# Interface mutations in a minibinder against 4'-phosphopantetheinyl transferase

The starting design, a 71-residue minibinder, was modelled with its first strand paired along a strand of an actinomycete 4'-phosphopantetheinyl transferase. All structures and outcomes here were computed, not measured in an assay.

Target: MRSVRVAVAPKAPQVGESAAARKLLCRLIASPATVVNGPNGRPFLPGRLDLSISLSHSGEWVAAAVGVGVDVGVDVQVPERATDGLIRRCCTSETGVALAGMADRDVEFAWIWTAQEACVKATGQGLAGLPWRIPVDVGQRAGTWQGVRWVSLRGRSPVPASCAYREMS

Starting design: MSDDDDDLYFYISFNPDSDLSPDEAMEPRVYIPPNSPRAKEYARLLKKLLETNDDAPEMRESFLEIVNKYL

Computed backbone of the complex, before any changes:
Amino acid sequence: MRSVRVAVAPKAPQVGESAAARKLLCRLIASPATVVNGPNGRPFLPGRLDLSISLSHSGEWVAAAVGVGVDVGVDVQVPERATDGLIRRCCTSETGVALAGMADRDVEFAWIWTAQEACVKATGQGLAGLPWRIPVDVGQRAGTWQGVRWVSLRGRSPVPASCAYREMS
Amino acid sequence: MSDDDDDLYFYISFNPDSDLSPDEAMEPRVYIPPNSPRAKEYARLLKKLLETNDDAPEMRESFLEIVNKYL
């Protein structure tokens, strides 16, 4: 049976980002686990090759995802200033125009970027996945791109975050 | 030892094989430790979510109930 589980949590300031994300992952799988980076920097669990995992951190926030029967990606992003140049590079022209009219454009851009990053993480391609080319609209809650499905965690996470998954190769 | 972790977290699960869209298939949960000395801090974070995210209302009443319990 296939499943996806995602968690987002604040971390204590004195705890390292990687340690906090790994702790959250262990809570999701209800067991201790050793996380190892694979050849492309994609984390995996040597003791649980039946699981696909993804970890993310931004500021004081961490996220973890676990997939059974699917590859997963998760991204969390504390909003930062979304400059006009960054928006032009990472958004379609229509999305960029919509963002320019928003009082909270930095927050909306973070939501968009988390969807793009989650998709790339689910494929395991890293920077070669060119996340900025994945079309995501203002307010979009879910989408599909080149066999990857993604979902925004709007209304469910206190910080911009998204999860993506695809069929395993 | 599974109960040692008293931190707030937001948990979402869904079945990729569902006929529903991923957004409709989500089963979100929020965990706030009972009697935590940080419970009000966690409720303030949840309240900020409600104020800064105009997302689907299906979770709003549940989040408000938790916020009102601690604030």

Binder F10, I12 and F14 formed backbone hydrogen bonds with target V8, V6 and V4, respectively. Binder M26 lay against target V151, L153 and R156, while acidic binder residues formed salt bridges with target R2, R141 and R156. Each design was made from, and compared with, the best so far, called the baseline.

## 1. I12->L/M26->D

The predicted outcome of I12->L/M26->D was a large loss of binding. Strand residue I12 and loop residue M26 had both touched target L153 and R156, and the variant could not be placed reliably. A carboxylate may suit this largely nonpolar patch poorly, although neither mutation was isolated.

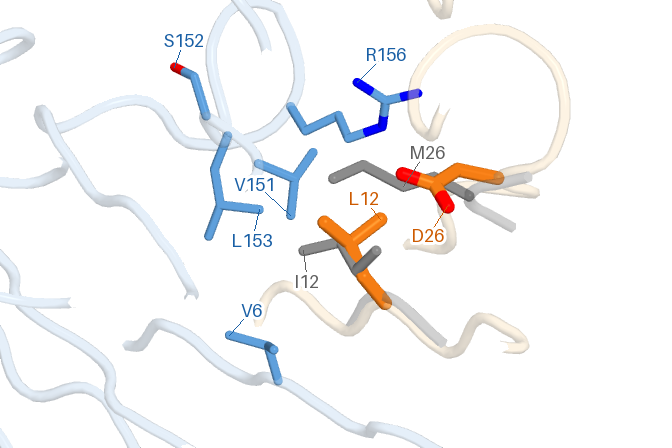
I12->L/M26->D near target V151, L153 and R156, with old side chains gray, new ones orange and target residues blue. Each close-up shows one of several predicted models, with close polar atoms joined by dashes; a bond that most other predictions lack is treated as absent in the text.

## 2. M26->Q

Binding of the M26->Q variant was predicted to be impaired. Methionine's contacts with target V151, L153 and R156 gave way to an uncertain pose. Glutamine has similar reach, which suggests that its polarity was the difficulty.

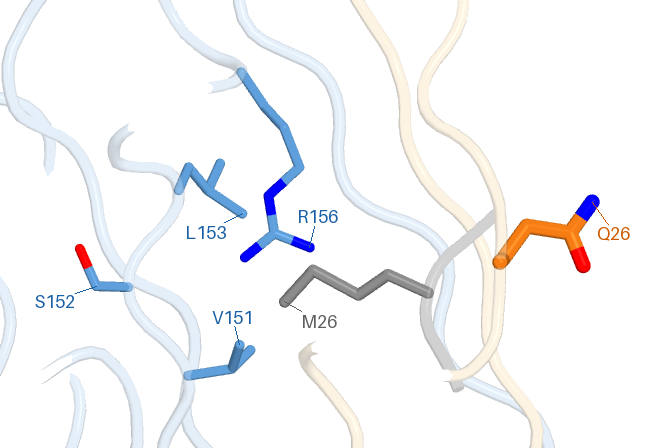
M26->Q beside target V151, S152, L153 and R156.

## 3. M26->H

The M26->H variant was expected to bind far more weakly than the baseline. No dependable pose emerged. A rigid, polar ring probably cannot fit across target V151 and L153 as flexible methionine did.

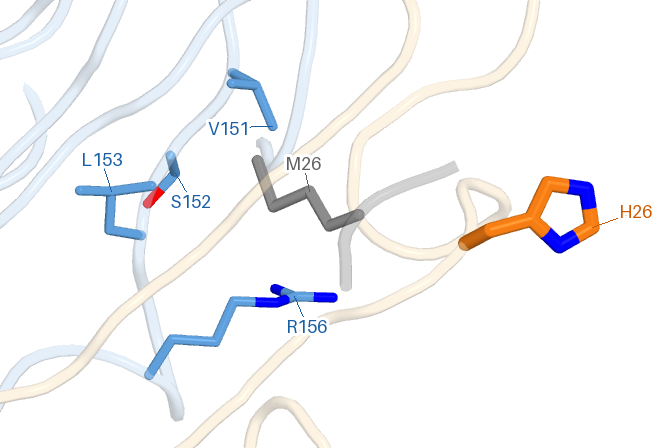
M26->H, laid onto the earlier design's pose, near target V151, L153 and R156.

## 4. F14->S/E58->F

Against the baseline, F14->S/E58->F was computed to be far worse. F14 had nestled among target V4, V151 and Y165, and E58, in the second helix, had paired with target R156. Removing either the ring or the charge could explain why the variant lacked a clear placement.

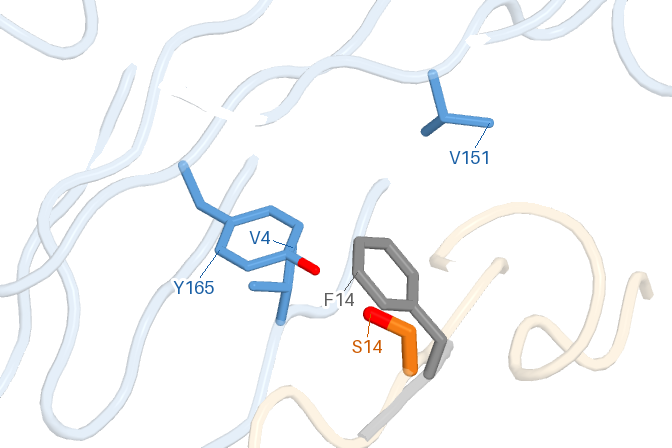
F14->S among target V4, V151 and Y165.

## 5. F10->E/D23->V

The F10->E/D23->V mutations sharply decreased predicted affinity. F10 had rested on target V8 and P158, while loop residue D23 had formed salt bridges with target R141 and R156. The new pose was unresolved, perhaps because a charge now faced nonpolar surface, though both mutations may have contributed.

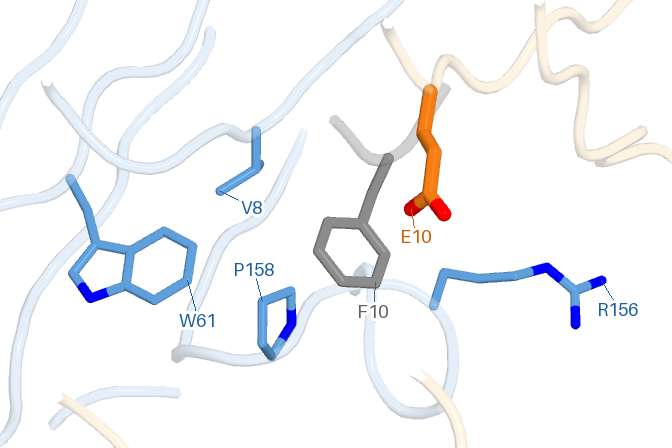
F10->E near target V8, W61, R156 and P158.

## 6. Y9->F/I12->L

The modelled result of Y9->F/I12->L was a loss of binding. Y9 had contacted target A9 and R27, and I12 target L153 and R156. These conservative strand mutations only removed a hydroxyl and moved a branch point, yet left no reliable pose to show which mattered.

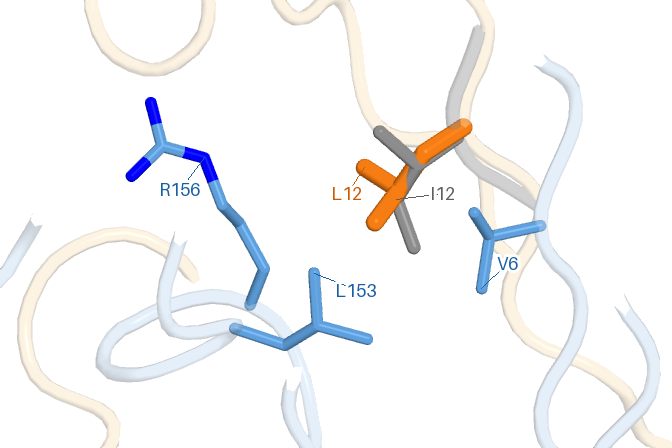
I12->L beside target V6, L153 and R156.

## 7. D5->E

Predicted binding of the D5->E variant was essentially unchanged. Aspartate in this loop had grazed target K23, and glutamate merely brushed target R27, consistent with a peripheral position that accepts either acid.

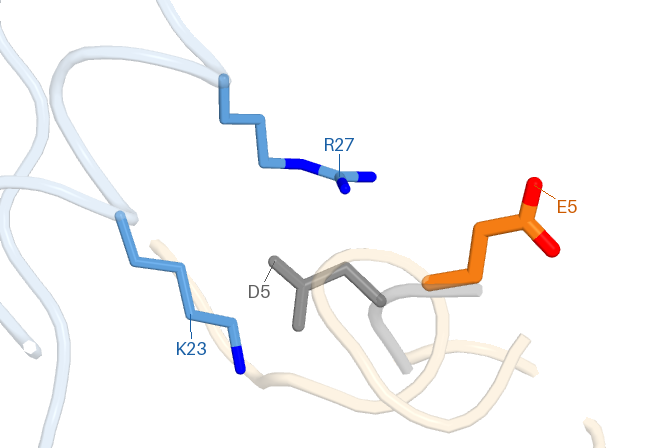
D5->E near target K23 and R27.

## 8. S2->D/F10->Q

The S2->D/F10->Q variant was expected to show much weaker binding than the baseline. It had no trustworthy pose. Since loop residue S2 had made no lasting contact, removal of the F10 ring from target V8 and P158 was the likelier cause, even with an uncharged replacement.

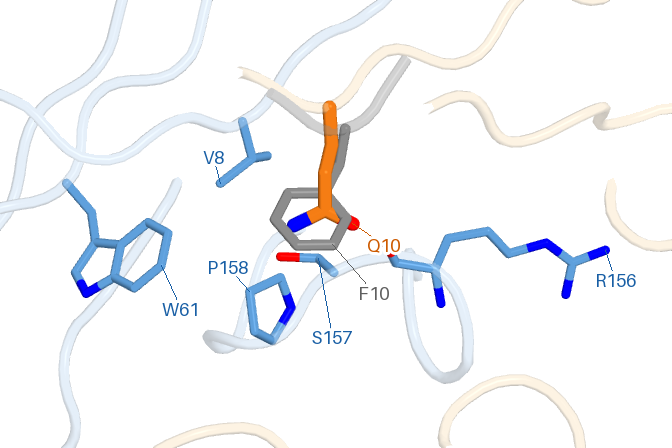
F10->Q near target V8, W61 and P158.

## 9. D23->S

Relative to the baseline, D23->S was computed to be about equivalent. Serine gave up the salt bridges to target R141 and R156 but kept the backbone hydrogen bond to the latter. Those charge pairs apparently added little.

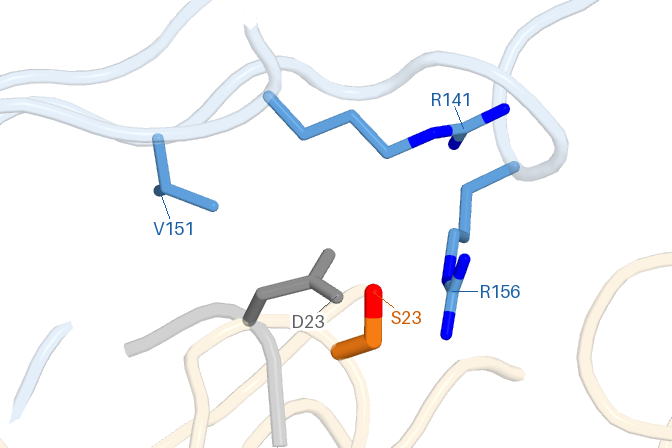
D23->S beside target R141, V151 and R156.

## 10. L49->G

The L49->G mutation decreased predicted affinity. Leucine had reached from the first helix to target G155, S157 and P158, and with glycine the placement became doubtful. Glycine offers no side chain for packing and may also have loosened the helix.

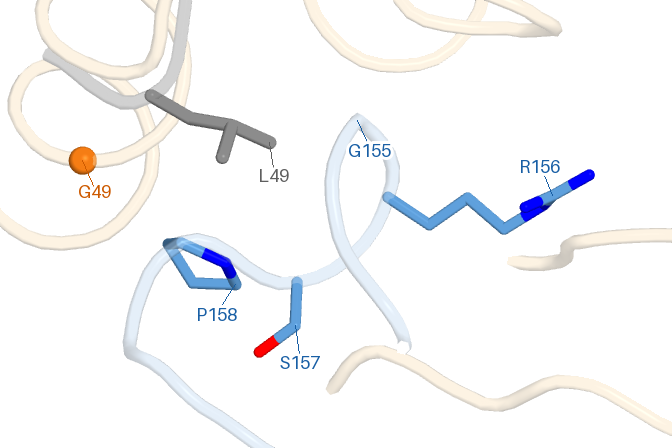
L49->G near target G155, S157 and P158.

## 11. L49->A

The predicted outcome of L49->A was a gain in binding. Alanine kept the contact with target P158 and met target W61 in place of G155 and S157. Elsewhere, binder F10 gained target S157 and binder L45 lost target W61. Unlike glycine, alanine favors a helix, and its small size may have let the binder resettle. This design became the baseline.

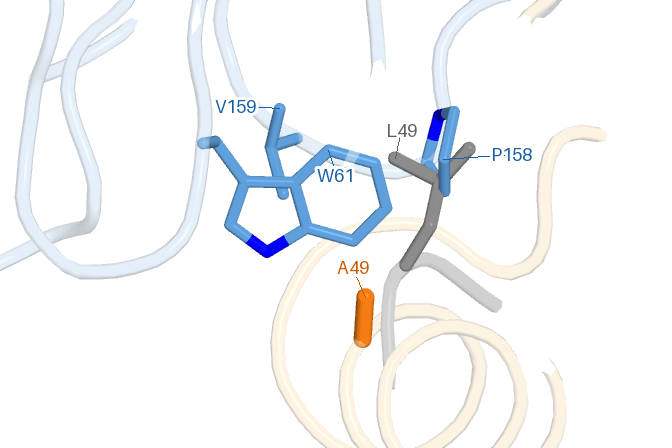
L49->A near target W61, P158 and V159, with the earlier binder laid onto the variant's pose.

## 12. P28->S/D55->F

Modelled binding of the P28->S/D55->F variant was improved. In the second strand, serine kept proline's contact with target R156 and added a hydrogen bond to it. Loop residue D55 had no stable partner in the baseline, whereas phenylalanine covered target G155, R156 and S157. Either addition could account for the gain, and both were carried forward.

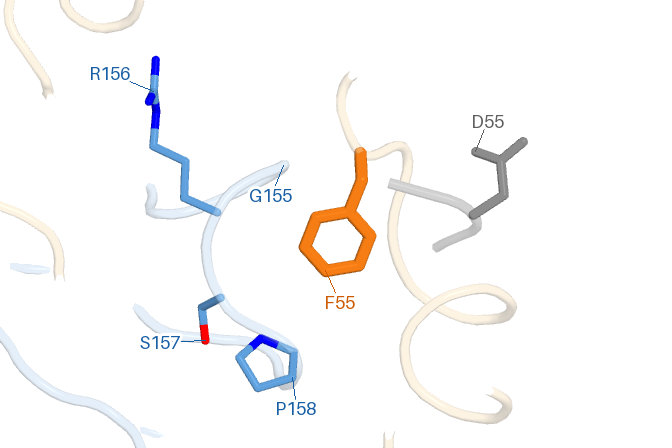
D55->F near target G155, R156 and S157, with the earlier binder laid onto the variant's pose.

## 13. Y11->E

The Y11->E variant was expected to bind more weakly than the baseline. Tyrosine had spanned target R5 and L28 from the first strand, but glutamate retained only the latter. The broad ring probably covered these side chains better. Binder D7 also lost its salt bridge to target K23.

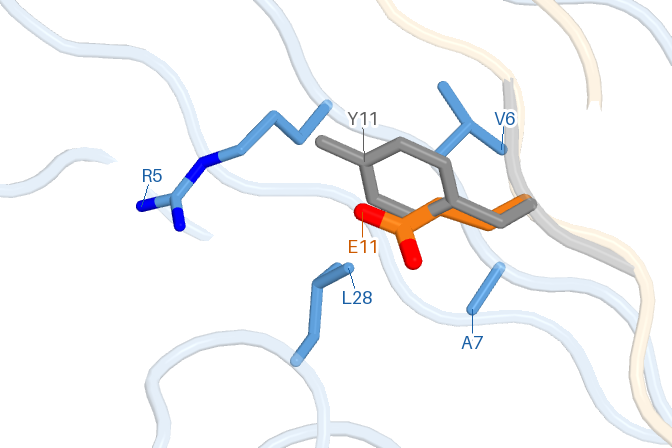
Y11->E beside target R5, V6, A7 and L28.

## 14. L8->Y

Compared with the baseline, L8->Y was computed to be far worse. Both side chains touched target P10 from the binder's opening loop, so the local contact did not explain the result. Binder M26 lost its backbone hydrogen bond to target R156, and binder S13 its contact with target R5, hinting that the bulkier ring shifted the interface.

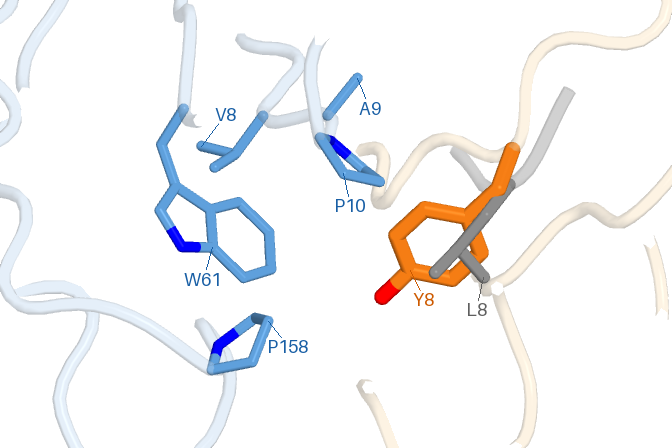
L8->Y near target A9, P10 and W61.

## 15. Y11->E/N15->D

The Y11->E/N15->D mutations lowered predicted affinity. This time E11 formed a salt bridge with target R5 while still touching target L28, and loop position 15 only skimmed target R2 before and after. The charge pair seemingly could not replace tyrosine's packing.

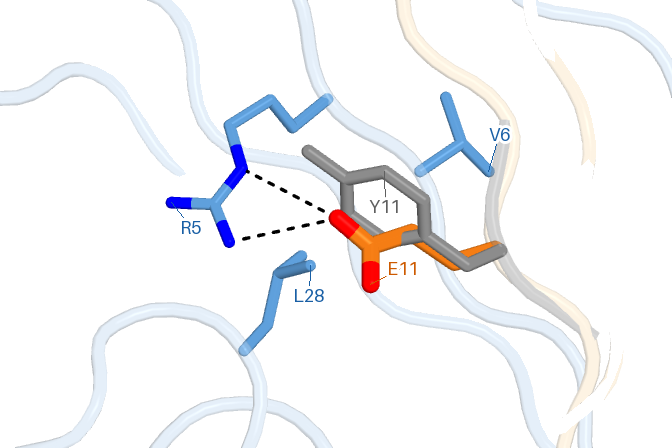
Y11->E beside target R5, V6 and L28.

## 16. I12->E

The computed result of I12->E was a loss of binding. Glutamate preserved the backbone bond to target V6 and the contacts with target L153 and R156. The cost may have come from partly burying a charge against that leucine, despite the nearby arginine.

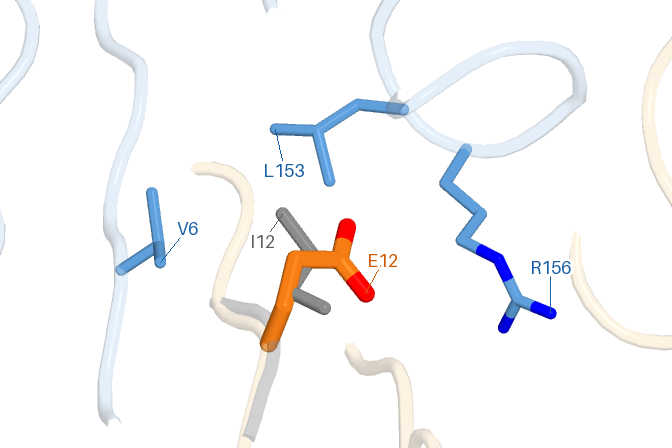
I12->E beside target V6, L153 and R156.

## 17. Y9->L/F14->R

Predicted binding of the Y9->L/F14->R variant was severely impaired. Binder position 9 exchanged target R27 for A7. R14 kept the strand pairing and hydrogen-bonded to target Y165, but no longer packed against target V4. A charge likely suited this hydrophobic site poorly, although the two effects were not separated.

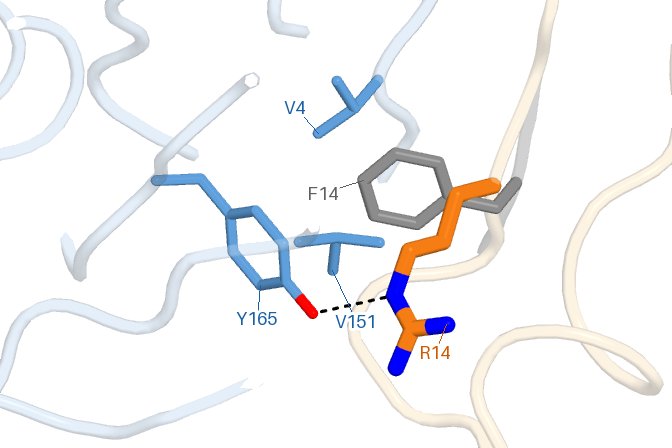
F14->R among target V4, V151 and Y165.

## 18. D7->F/A49->L

The D7->F/A49->L variant was expected to bind more strongly than the baseline. Loop position 7 traded a salt bridge with target K23 for packing against target A9, A20, K23 and L24. The restored L49 touched target W61 and P158, where alanine in the baseline had reached only the latter. Binder A56 also gained a backbone hydrogen bond with target G155. Greater nonpolar burial plausibly helped, but neither mutation could be credited alone. Both entered the baseline.

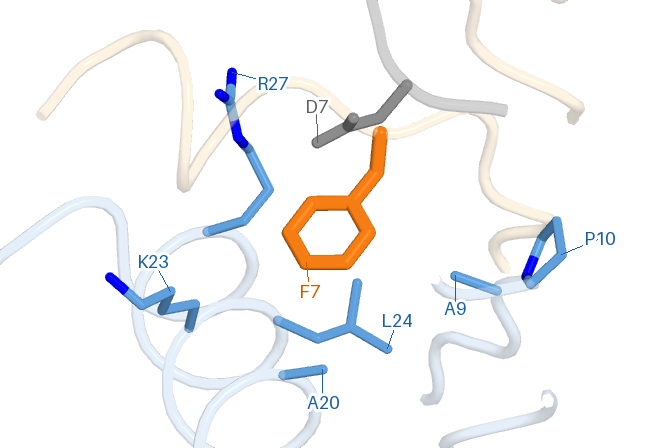
D7->F near target A9, A20, K23 and L24.

## 19. P16->V

The P16->V mutation did not appreciably alter predicted affinity. Valine, which has the amide hydrogen that proline lacks, formed a backbone hydrogen bond with target R2 and touched target V70 instead of V4. These changes in the loop appeared to bring no net benefit, and proline was retained.

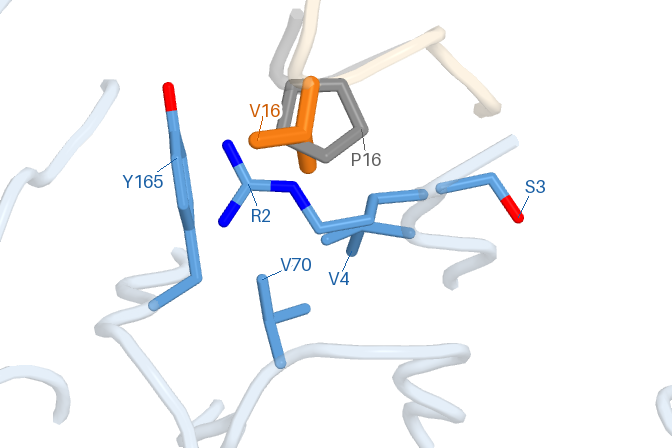
P16->V near target R2, S3, V4, V70 and Y165.

## The best design and the target's preferences

Design 18 was the best overall, with a confidently modelled interface and far better predicted binding than the start. It carried D7->F/P28->S/D55->F, position 49 having returned to leucine.

Final design: MSDDDDFLYFYISFNPDSDLSPDEAMESRVYIPPNSPRAKEYARLLKKLLETNDFAPEMRESFLEIVNKYL

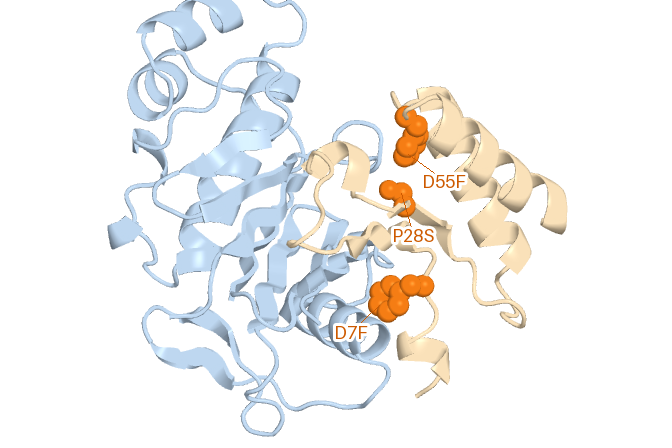
The final complex, with the target pale blue, the binder pale orange and side chains that differ from the start as orange spheres.

The predictions favored a binder strand paired with target V4, V6 and V8 and bearing large, mostly nonpolar side chains: F10 against target P158, Y11 across target R5 and L28, I12 against target L153, and F14 among target V4, V151 and Y165. Around that strand, they favored methionine at binder position 26 and alanine or leucine at 49. Phenylalanines at 7 and 55 and a hydrogen-bonding serine at 28 extended the interface, though each was assessed only within a pair of mutations.

Binder positions 5, 16 and 23 tolerated the replacements tried. The predictions argued against charged or smaller polar replacements at 10, 11, 12 and 14, polar residues at 26, tyrosine at 8 and glycine at 49. Despite the target's many arginines, they generally favored well-fitted nonpolar packing over additional salt bridges.